# A nanobody against an antibiotic biosynthesis monooxygenase family protein

A lysine near the end of a target helix offers a binder both a long hydrocarbon stem to lie against and a charged tip for hydrogen bonding. It belongs to an antibiotic biosynthesis monooxygenase family protein from Tetrahymena thermophila, paired here with a nanobody. All structures are predictions, and effects on binding are computed from them rather than measured.

Target sequence: MADQKLRIVATIKVKPESRDQNLVNAFKALVEETKKEEGNISYILHNDVKDPNTFVFVEEWRSPADIEKHMKSPHFTGFVGKLKAHLVAAPQIVTIRPLL

Starting nanobody: QVQLQESGGGLVQAGGSLRLSCAASGGTFSRYHMAWFRQAPGKAREFAAGITSTGRHTDYEDSVKGRFTISRDNAKNTMYLQMNSLKPEDTAVYYCAAYRIYRDGGNEEIDFGNYWGKGTQVTVSS

Predicted complex (target, then binder):
């Protein structure tokens, strides 16, 4: 019954000069809105232990359709727009499921 | 690949209004979310306003909310920024930007590309 569940690992690296409290607040707002989505099981932002400018989302979603709804949401699309000027490179996003 | 060109900048007195345009070519404009950024002298480029590809949702930086209005006309491949009640603090180079979110091979992708206009200067005198 849980066969539709998917996990996402998204890695975001920002410019050093962009790493400030306003950026952290923008991430916080995204997390808060995303957790309200019915299809979101978990949505946790991490910092790389060695690099404070590298952020990693580890996410779990009920279904692929719920991920697509998230990607079209105003809180996600607006966040992506705000992030554009702060990135070192395009975010790396991988959608995965347990192998073993 | 979309190419972007801003126009409509200039010199205006405080309290005045300007309308910026961003013309897009070389791609399917209606697939792109769009944004205006601005860069004041000695400062980093900052988000000012954004609009989804359909135009159904907009977002504004707090300092411009209620004074600036972003819009788009997908038939004309153009995005606009109506700027009212301008303040000297709004003096900046204004850039339009584009991005798109899509799926490729089962993965979500964000195409930021190098989709920036070259900028248009807005100067607000006191």
């Amino acid at each position: 019954m849980a066969d539709q569940k998917l996990r996402i690992v998204a890695t975001i690296k920002v410019k050093p000069e962009s790493r400030d409290q306003n950026l952290v607040n923008a991430f916080k707002a995204l997390v808060e809105e995303t957790k309200k989505e019915e299809g979101n099981i978990s949505y946790i932002l991490h910092n790389d232990v060695k690099d404070p400018n590298t952020f990693v989302f580890v996410e779990e979603w009920r279904s692929p359709a719920d991920i697509e709804k998230h990607m079209k949401s105003p809180h996600f699309t607006g966040f992506v727009g705000k992030l554009k000027a702060h990135l070192v490179a395009a975010p790396q996003i991988v959608t995965i499921r347990p192998l073993l | 690949q979309v190419q972007l060109q801003e126009s409509g900048g200039g010199l205006v007195q405080a309290g005045g209004s300007l309308r910026l345009s961003c013309a897009a070519s070389g791609g399917t404009f209606s697939r792109y979310h769009m944004a205006w950024f601005r860069q004041a002298p000695g400062k980093a480029r900052e988000f000012a306003a954004g609009i989804t590809s359909t135009g159904r949702h907009t977002d504004y930086e707090d300092s411009v909310k209620g004074r600036f209005t972003i819009s788009r006309d997908n038939a004309k491949n153009t995005m606009y920024l109506q700027m009212n009640s301008l303040k000297p603090e709004d003096t900046a180079v204004y850039y339009c930007a584009a991005y798109r979110i899509y799926r490729d091979g089962g993965n979500e992708e964000i195409d930021f590309g190098n989709y920036w206009g070259k900028g248009t200067q807005v100067t607000v005198s006191s």

Numbering runs sequentially along each chain, without an antibody scheme. The lysine is target Lys84, and the binder's CDR3 loop spans the surface from there to target Met71 and Thr95. Every change is made in the binder, and each mutant is built from and compared with the current lead, the best design so far.

## The helical face around target Met71 and Thr77

Problem: What does Y99T do in CDR3?

Solution: Y99T is predicted to destabilize the complex severely. Binder Tyr99 lies against target Val80 and Gly81 and hydrogen-bonds to the backbone of Thr77 and Gly81. Threonine is probably too short to do this, although the mutant cannot be placed reliably on the target.

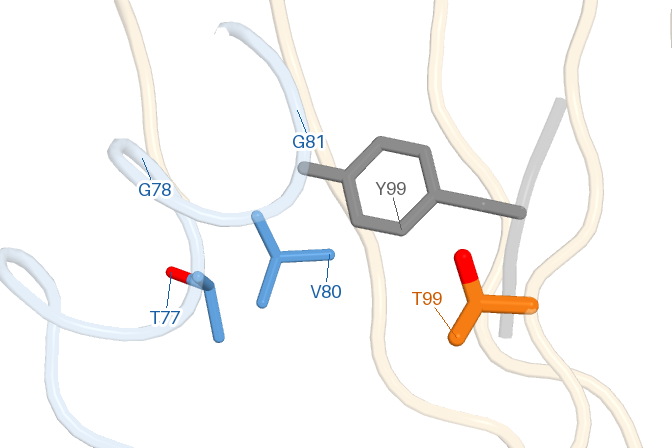
Y99T beside target Thr77, Val80 and Gly81, with the old side chain gray, the new one orange and target residues blue. The close-ups each come from a single predicted structure, whose polar contacts are dashed; a bond that most other predictions lack is treated as absent in the text.

Problem: How does E108I, which removes a CDR3 charge, fare?

Solution: E108I is computed to be favorable and becomes the current lead. Glutamate touches target Ile67 and Met71 and hydrogen-bonds to Thr95. Isoleucine gives up that bond but adds target Phe76 and Ile93, suggesting that this greasy patch suits a compact hydrocarbon. Binder Arg103 also gains a salt bridge with target Glu68.

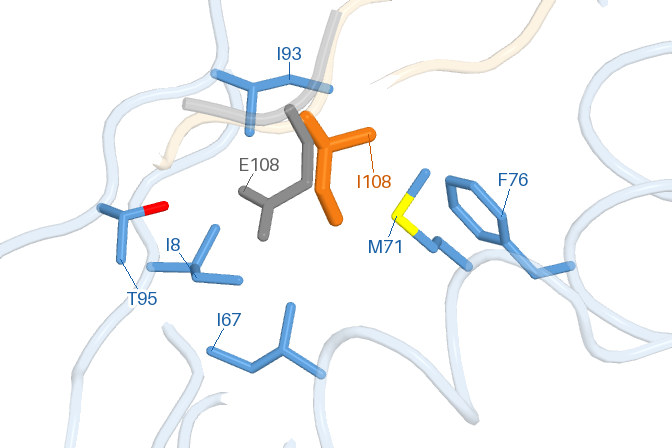
E108I among target Ile67, Met71, Phe76, Ile93 and Thr95.

Problem: What follows from I101L, an exchange of isomers in CDR3?

Solution: I101L is predicted to be deleterious. Isoleucine contacts target Met71, Phe76, Thr77 and Val80, whereas leucine keeps only Met71 and Phe76. Binder Arg103 also leaves target Met71. Since size is unchanged, the position of the branch probably matters.

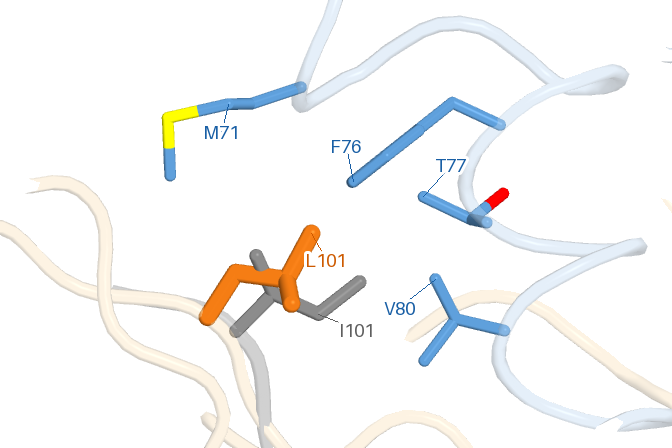
I101L with target Met71, Phe76, Thr77 and Val80.

Problem: What is the effect of H33N in CDR1?

Solution: H33N is predicted to be neutral and is not kept. Histidine rests on target Thr77 while asparagine only grazes it, so this contact seems to contribute little.

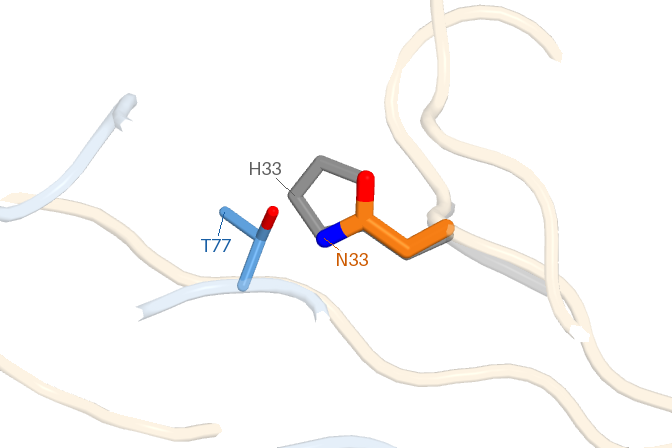
H33N next to target Thr77.

## Target Lys84 and the periphery

Problem: What happens with the smaller CDR3 side chain of F112V?

Solution: F112V is predicted to stabilize the complex and joins E108I in the current lead. Phenylalanine lies against target Val80, Lys84, Leu87 and Pro91, while valine settles on Leu87 and Ala90. The backbone hydrogen bond to target Lys84 survives, and binder Gly113 adds its own. The smaller residue may let the loop fit more closely around the lysine.

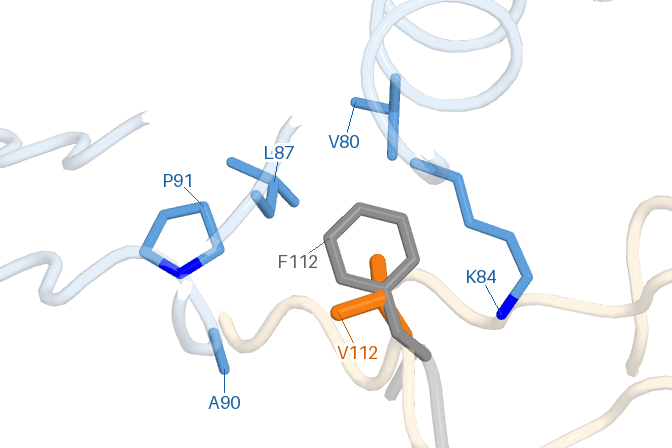
F112V with target Val80, Lys84, Leu87, Ala90 and Pro91.

Problem: How does the complex respond to S30D in CDR1?

Solution: S30D is computed to be neutral and is left behind. Neither serine nor aspartate makes lasting contact with the target, which probably explains the indifference.

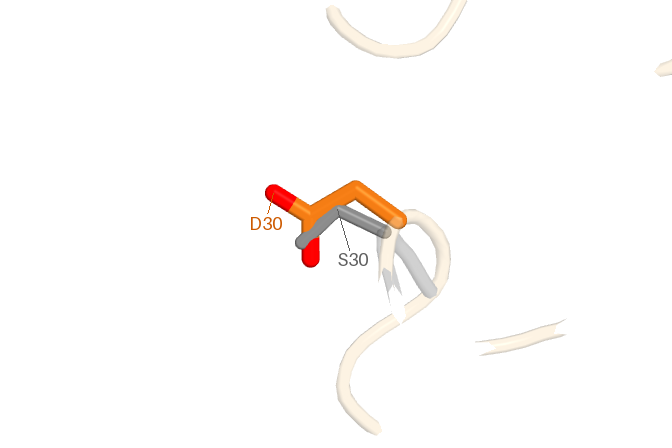
S30D, with no target residue near enough to draw.

Problem: What do N107Y and V112P do together in CDR3?

Solution: The pair is computed to be strongly unfavorable. Binder Asn107 hydrogen-bonds to the backbone and side chain of target Thr95, whereas tyrosine merely leans on it. Proline preserves valine's contacts, and binder Tyr99 gains contact with target Lys84. Lost hydrogen bonds, added bulk or a stiffer loop could each contribute, and this mutant cannot separate them.

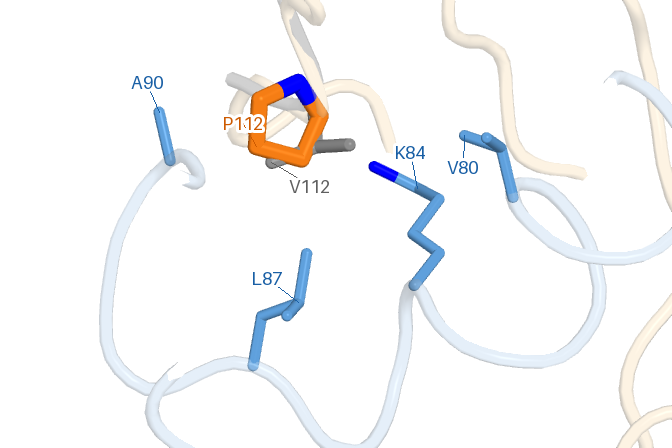
V112P near target Val80, Lys84, Leu87 and Ala90.

Problem: How does R103L fare alongside the reversion V112F?

Solution: Together these CDR3 changes are predicted to be neutral, so the current lead stands. Leucine replaces the salt bridge to target Glu68 with nonpolar contact and still touches Met71, while binder Ile108 gains target Phe76. Binder Phe112 resumes its earlier contacts, and Gly113 loses its bond to target Lys84. Because the reversion undoes a favorable change, R103L may be offsetting it.

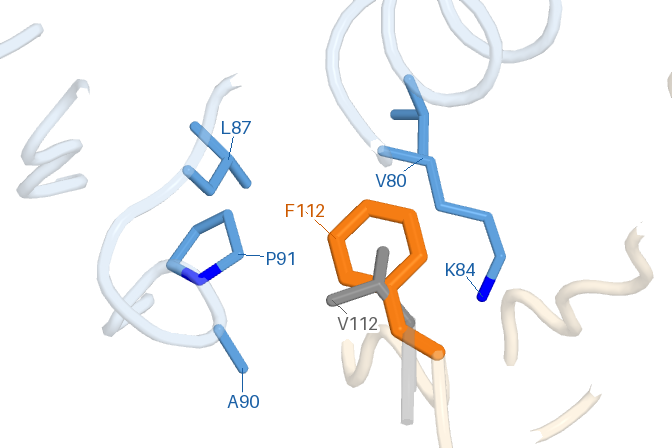
V112F with target Val80, Lys84, Leu87, Ala90 and Pro91.

## CDR3 across the hydrophobic surface

Problem: What results from combining Y102D and I108F?

Solution: This mutant is predicted to destabilize the complex. Binder Tyr102 only brushes target Met71, and aspartate makes no consistent contact. Phenylalanine keeps target Ile67 and Met71 but trades Ile93 for Glu68. Although binder Ile110 gains target Phe76, binder Ile101 loses target Met71 and Val80, and binder Arg103 also loses that methionine. The ring may displace its neighbors, but the new charge could share the blame.

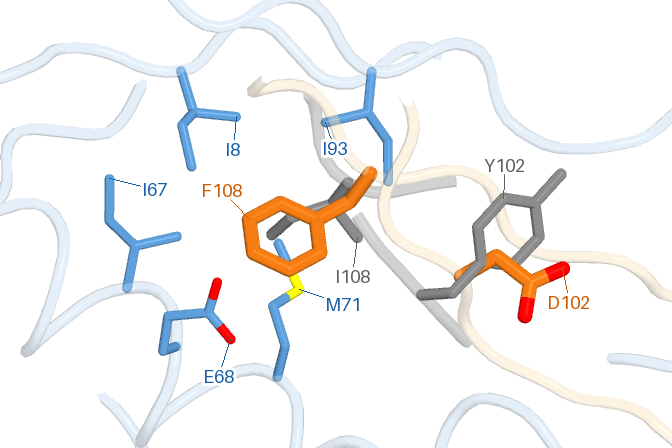
I108F and Y102D with target Ile67, Glu68, Met71 and Ile93.

Problem: What does the aromatic ring of I101F do?

Solution: I101F is computed to be unfavorable. The ring retains target Phe76, Thr77 and Val80 but misses Met71. As with leucine, hydrophobicity alone seems insufficient without isoleucine's shape.

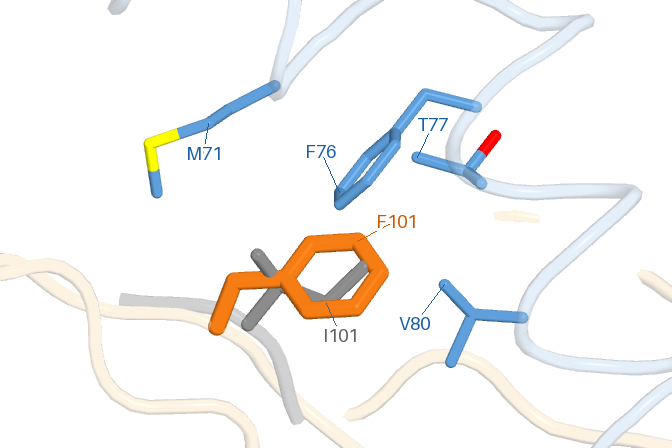
I101F beside target Met71, Phe76, Thr77 and Val80.

Problem: How does the aliphatic replacement Y99I fare?

Solution: Y99I is predicted to be highly deleterious. Tyrosine's hydrogen bond to the target Thr77 backbone disappears, along with its packing against Thr77, Val80 and Gly81. Isoleucine touches target Lys84 instead, and binder Val112 loses its backbone bond to that lysine, so the disturbance appears to spread.

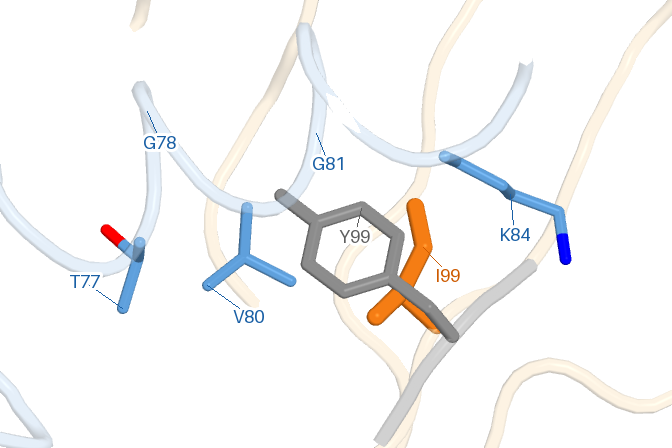
Y99I with target Thr77, Val80, Gly81 and Lys84.

Problem: What happens when N107G accompanies V112I?

Solution: The computed effect is neutral, and neither change is retained. Isoleucine reproduces valine's contacts with target Lys84, Leu87 and Ala90. Glycine forfeits the hydrogen bonds to target Thr95 and scarcely reaches it. Those bonds therefore look dispensable, making tyrosine's bulk or proline's rigidity a likelier explanation for the N107Y and V112P result.

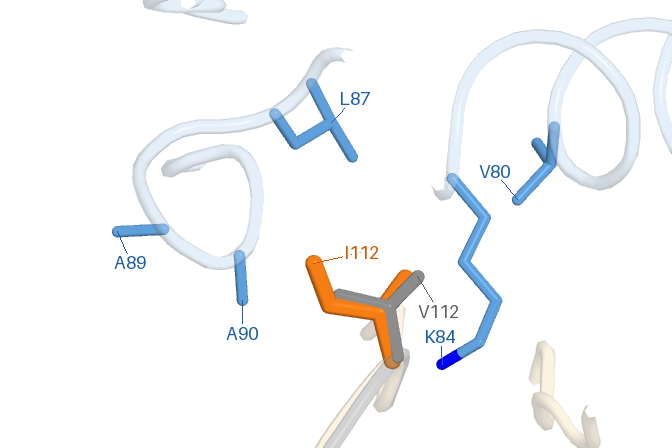
V112I near target Lys84, Leu87 and Ala90.

Problem: What comes of the long, flexible side chain of Y99M?

Solution: Y99M is predicted to destabilize the complex greatly. Methionine still covers target Val80 and Gly81 but loses the hydrogen bond to Thr77. In the framework, binder Phe37 gains target Lys84 while binder Trp116 loses target Ala85. The site seems to need a hydroxyl held at the end of a rigid ring.

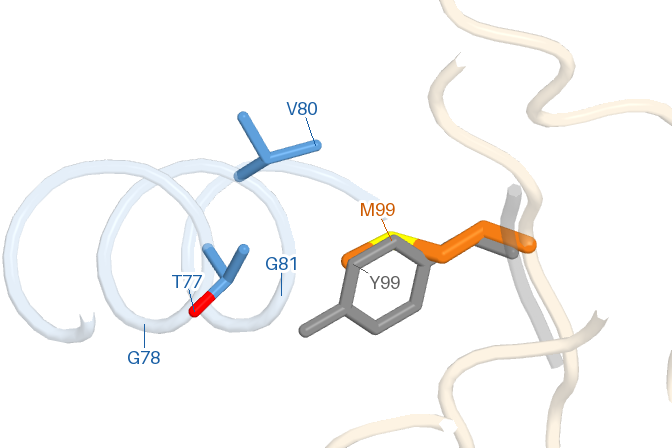
Y99M against target Thr77, Gly78, Val80 and Gly81.

## The base of CDR3

Problem: What does the larger, polar residue of A97N do?

Solution: A97N is computed to be very unfavorable. Asparagine touches target Lys84 as alanine does, but binder Val112 loses its hydrogen bond to that lysine and binder Trp116 loses its packing there. Binder Phe47 also parts from target Gly81. The extra bulk plausibly wedges the surfaces apart.

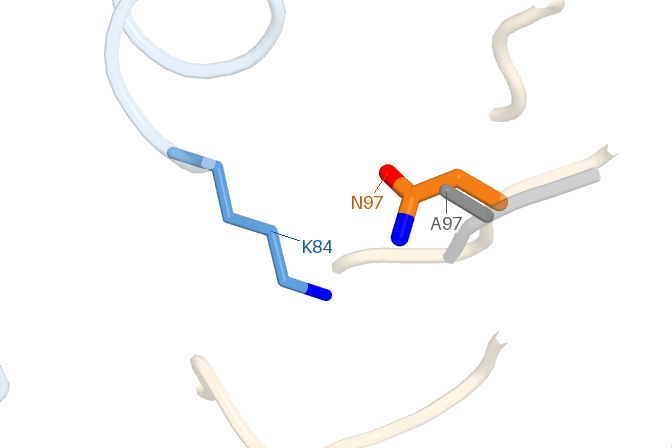
A97N next to target Lys84.

Problem: What is the joint effect of Y99H and I101A?

Solution: The combination is predicted to be severely deleterious. No dependable arrangement of the complex emerges, so contacts cannot explain the result. Histidine lacks tyrosine's hydroxyl, and alanine lacks isoleucine's reach across the target surface from Met71 to Val80, so either change could be responsible.

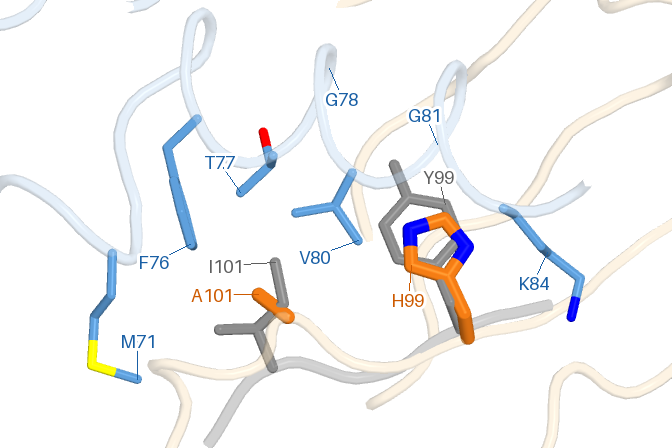
Y99H and I101A laid onto the earlier design's pose, with target Met71, Phe76, Thr77, Val80 and Gly81.

## The rim of the interface

Problem: How do D59N in CDR2 and R103L in CDR3 fare together?

Solution: This mutant is predicted to be beneficial, and both changes enter the current lead. Binder Asp59 forms a salt bridge with target Lys82, whereas asparagine only skims Gly78 and Lys82. Binder Leu103 likewise gives up a salt bridge and lies against target Glu68 and Met71, while binder Ile108 gains target Phe76. Exposed salt bridges often yield little because water competes for the charges. The earlier R103L mutant hints that leucine helps, but D59N is never tested alone.

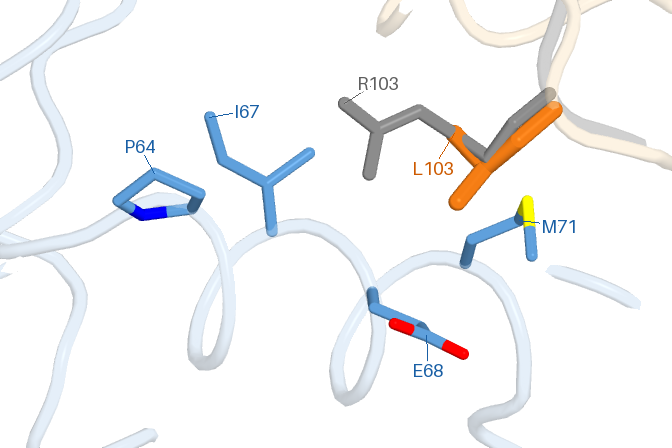
R103L with target Pro64, Ile67, Glu68 and Met71.

Problem: What follows from G106M with I108V in CDR3?

Solution: The pair is computed to be neutral and is not adopted. Methionine keeps glycine's backbone hydrogen bond to target Thr95. Valine holds target Met71 and Ile93 but loses Ile67 and Phe76. Either that loss is cheap or methionine compensates in a way the contacts do not show.

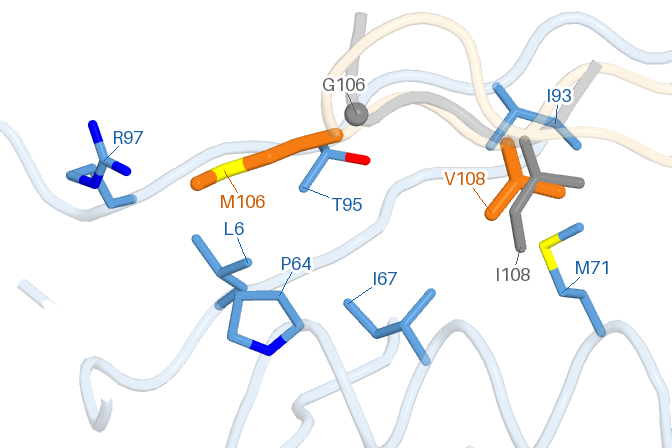
I108V and G106M with target Ile67, Met71, Ile93 and Thr95.

Problem: What does T52V do in CDR2?

Solution: A neutral effect is predicted for T52V, leaving the current lead in place. These similarly shaped residues both make only glancing contact with target Thr77.

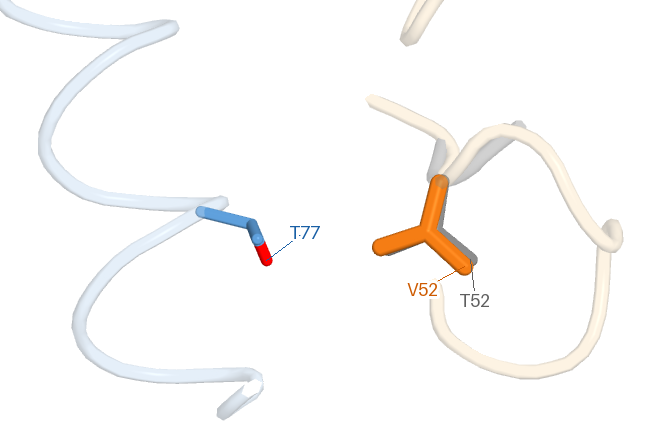
T52V near target Thr77.

Problem: What happens when G113F adds a ring to CDR3?

Solution: G113F is predicted to be neutral and is not carried forward. Glycine's backbone bond to target Lys84 gives way to packing along the target loop from Leu87 to Ala90. Binder Phe37 and Val112 gain contact with the lysine, and Val112 also reaches target Val80. However, binder Tyr99 and Gly106 lose hydrogen bonds to target Gly81 and Thr95 respectively, and binder Ile108 leaves target Phe76. Gains and losses appear to cancel.

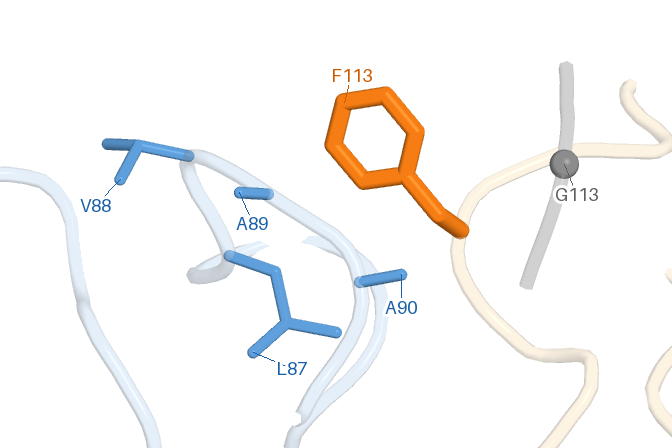
G113F along target Leu87, Val88, Ala89 and Ala90.

## The whole interface

The best design carries D59N, R103L, E108I and F112V. Its complex is modelled with confidence and computed to be far more favorable than the starting one.

Final nanobody: QVQLQESGGGLVQAGGSLRLSCAASGGTFSRYHMAWFRQAPGKAREFAAGITSTGRHTNYEDSVKGRFTISRDNAKNTMYLQMNSLKPEDTAVYYCAAYRIYLDGGNIEIDVGNYWGKGTQVTVSS

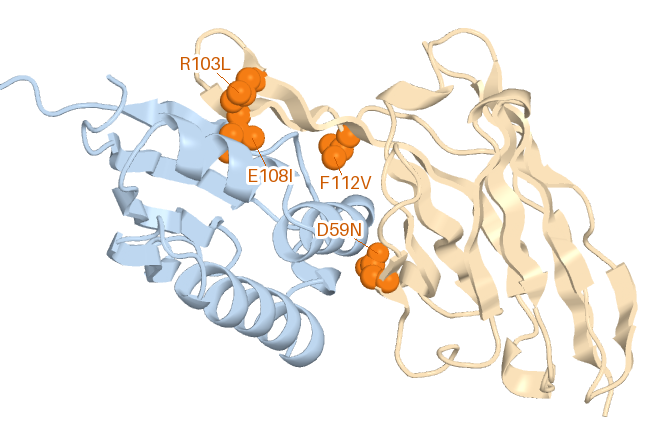
The final complex, with the target pale blue, the binder pale orange and side chains that differ from the start as orange spheres.

The predictions favor a binder that covers this target's hydrophobic face with closely fitted aliphatic side chains. Binder Ile101 spans target Met71, Phe76, Thr77 and Val80, and is preferred over leucine or phenylalanine. At binder position 108, isoleucine suits the patch around target Ile67 and Ile93 better than glutamate, with binder Ile110 alongside. At the rim, binder Leu103 and Asn59 together are preferred over the charged originals.

Among polar contacts, the predictions favor keeping binder Tyr99, which reaches the backbone of the target helix, and meeting target Lys84 with backbone hydrogen bonds from binder Ala98, Val112 and Gly113. Around that lysine, they favor a small alanine at binder position 97 and a compact branched residue at 112, with framework Trp116 lying against it.

The main things to avoid are replacing binder Tyr99, reshaping Ile101, putting a larger polar residue at 97, and the combinations N107Y with V112P and Y102D with I108F. The changes tried at binder positions 30, 33 and 52 make little predicted difference.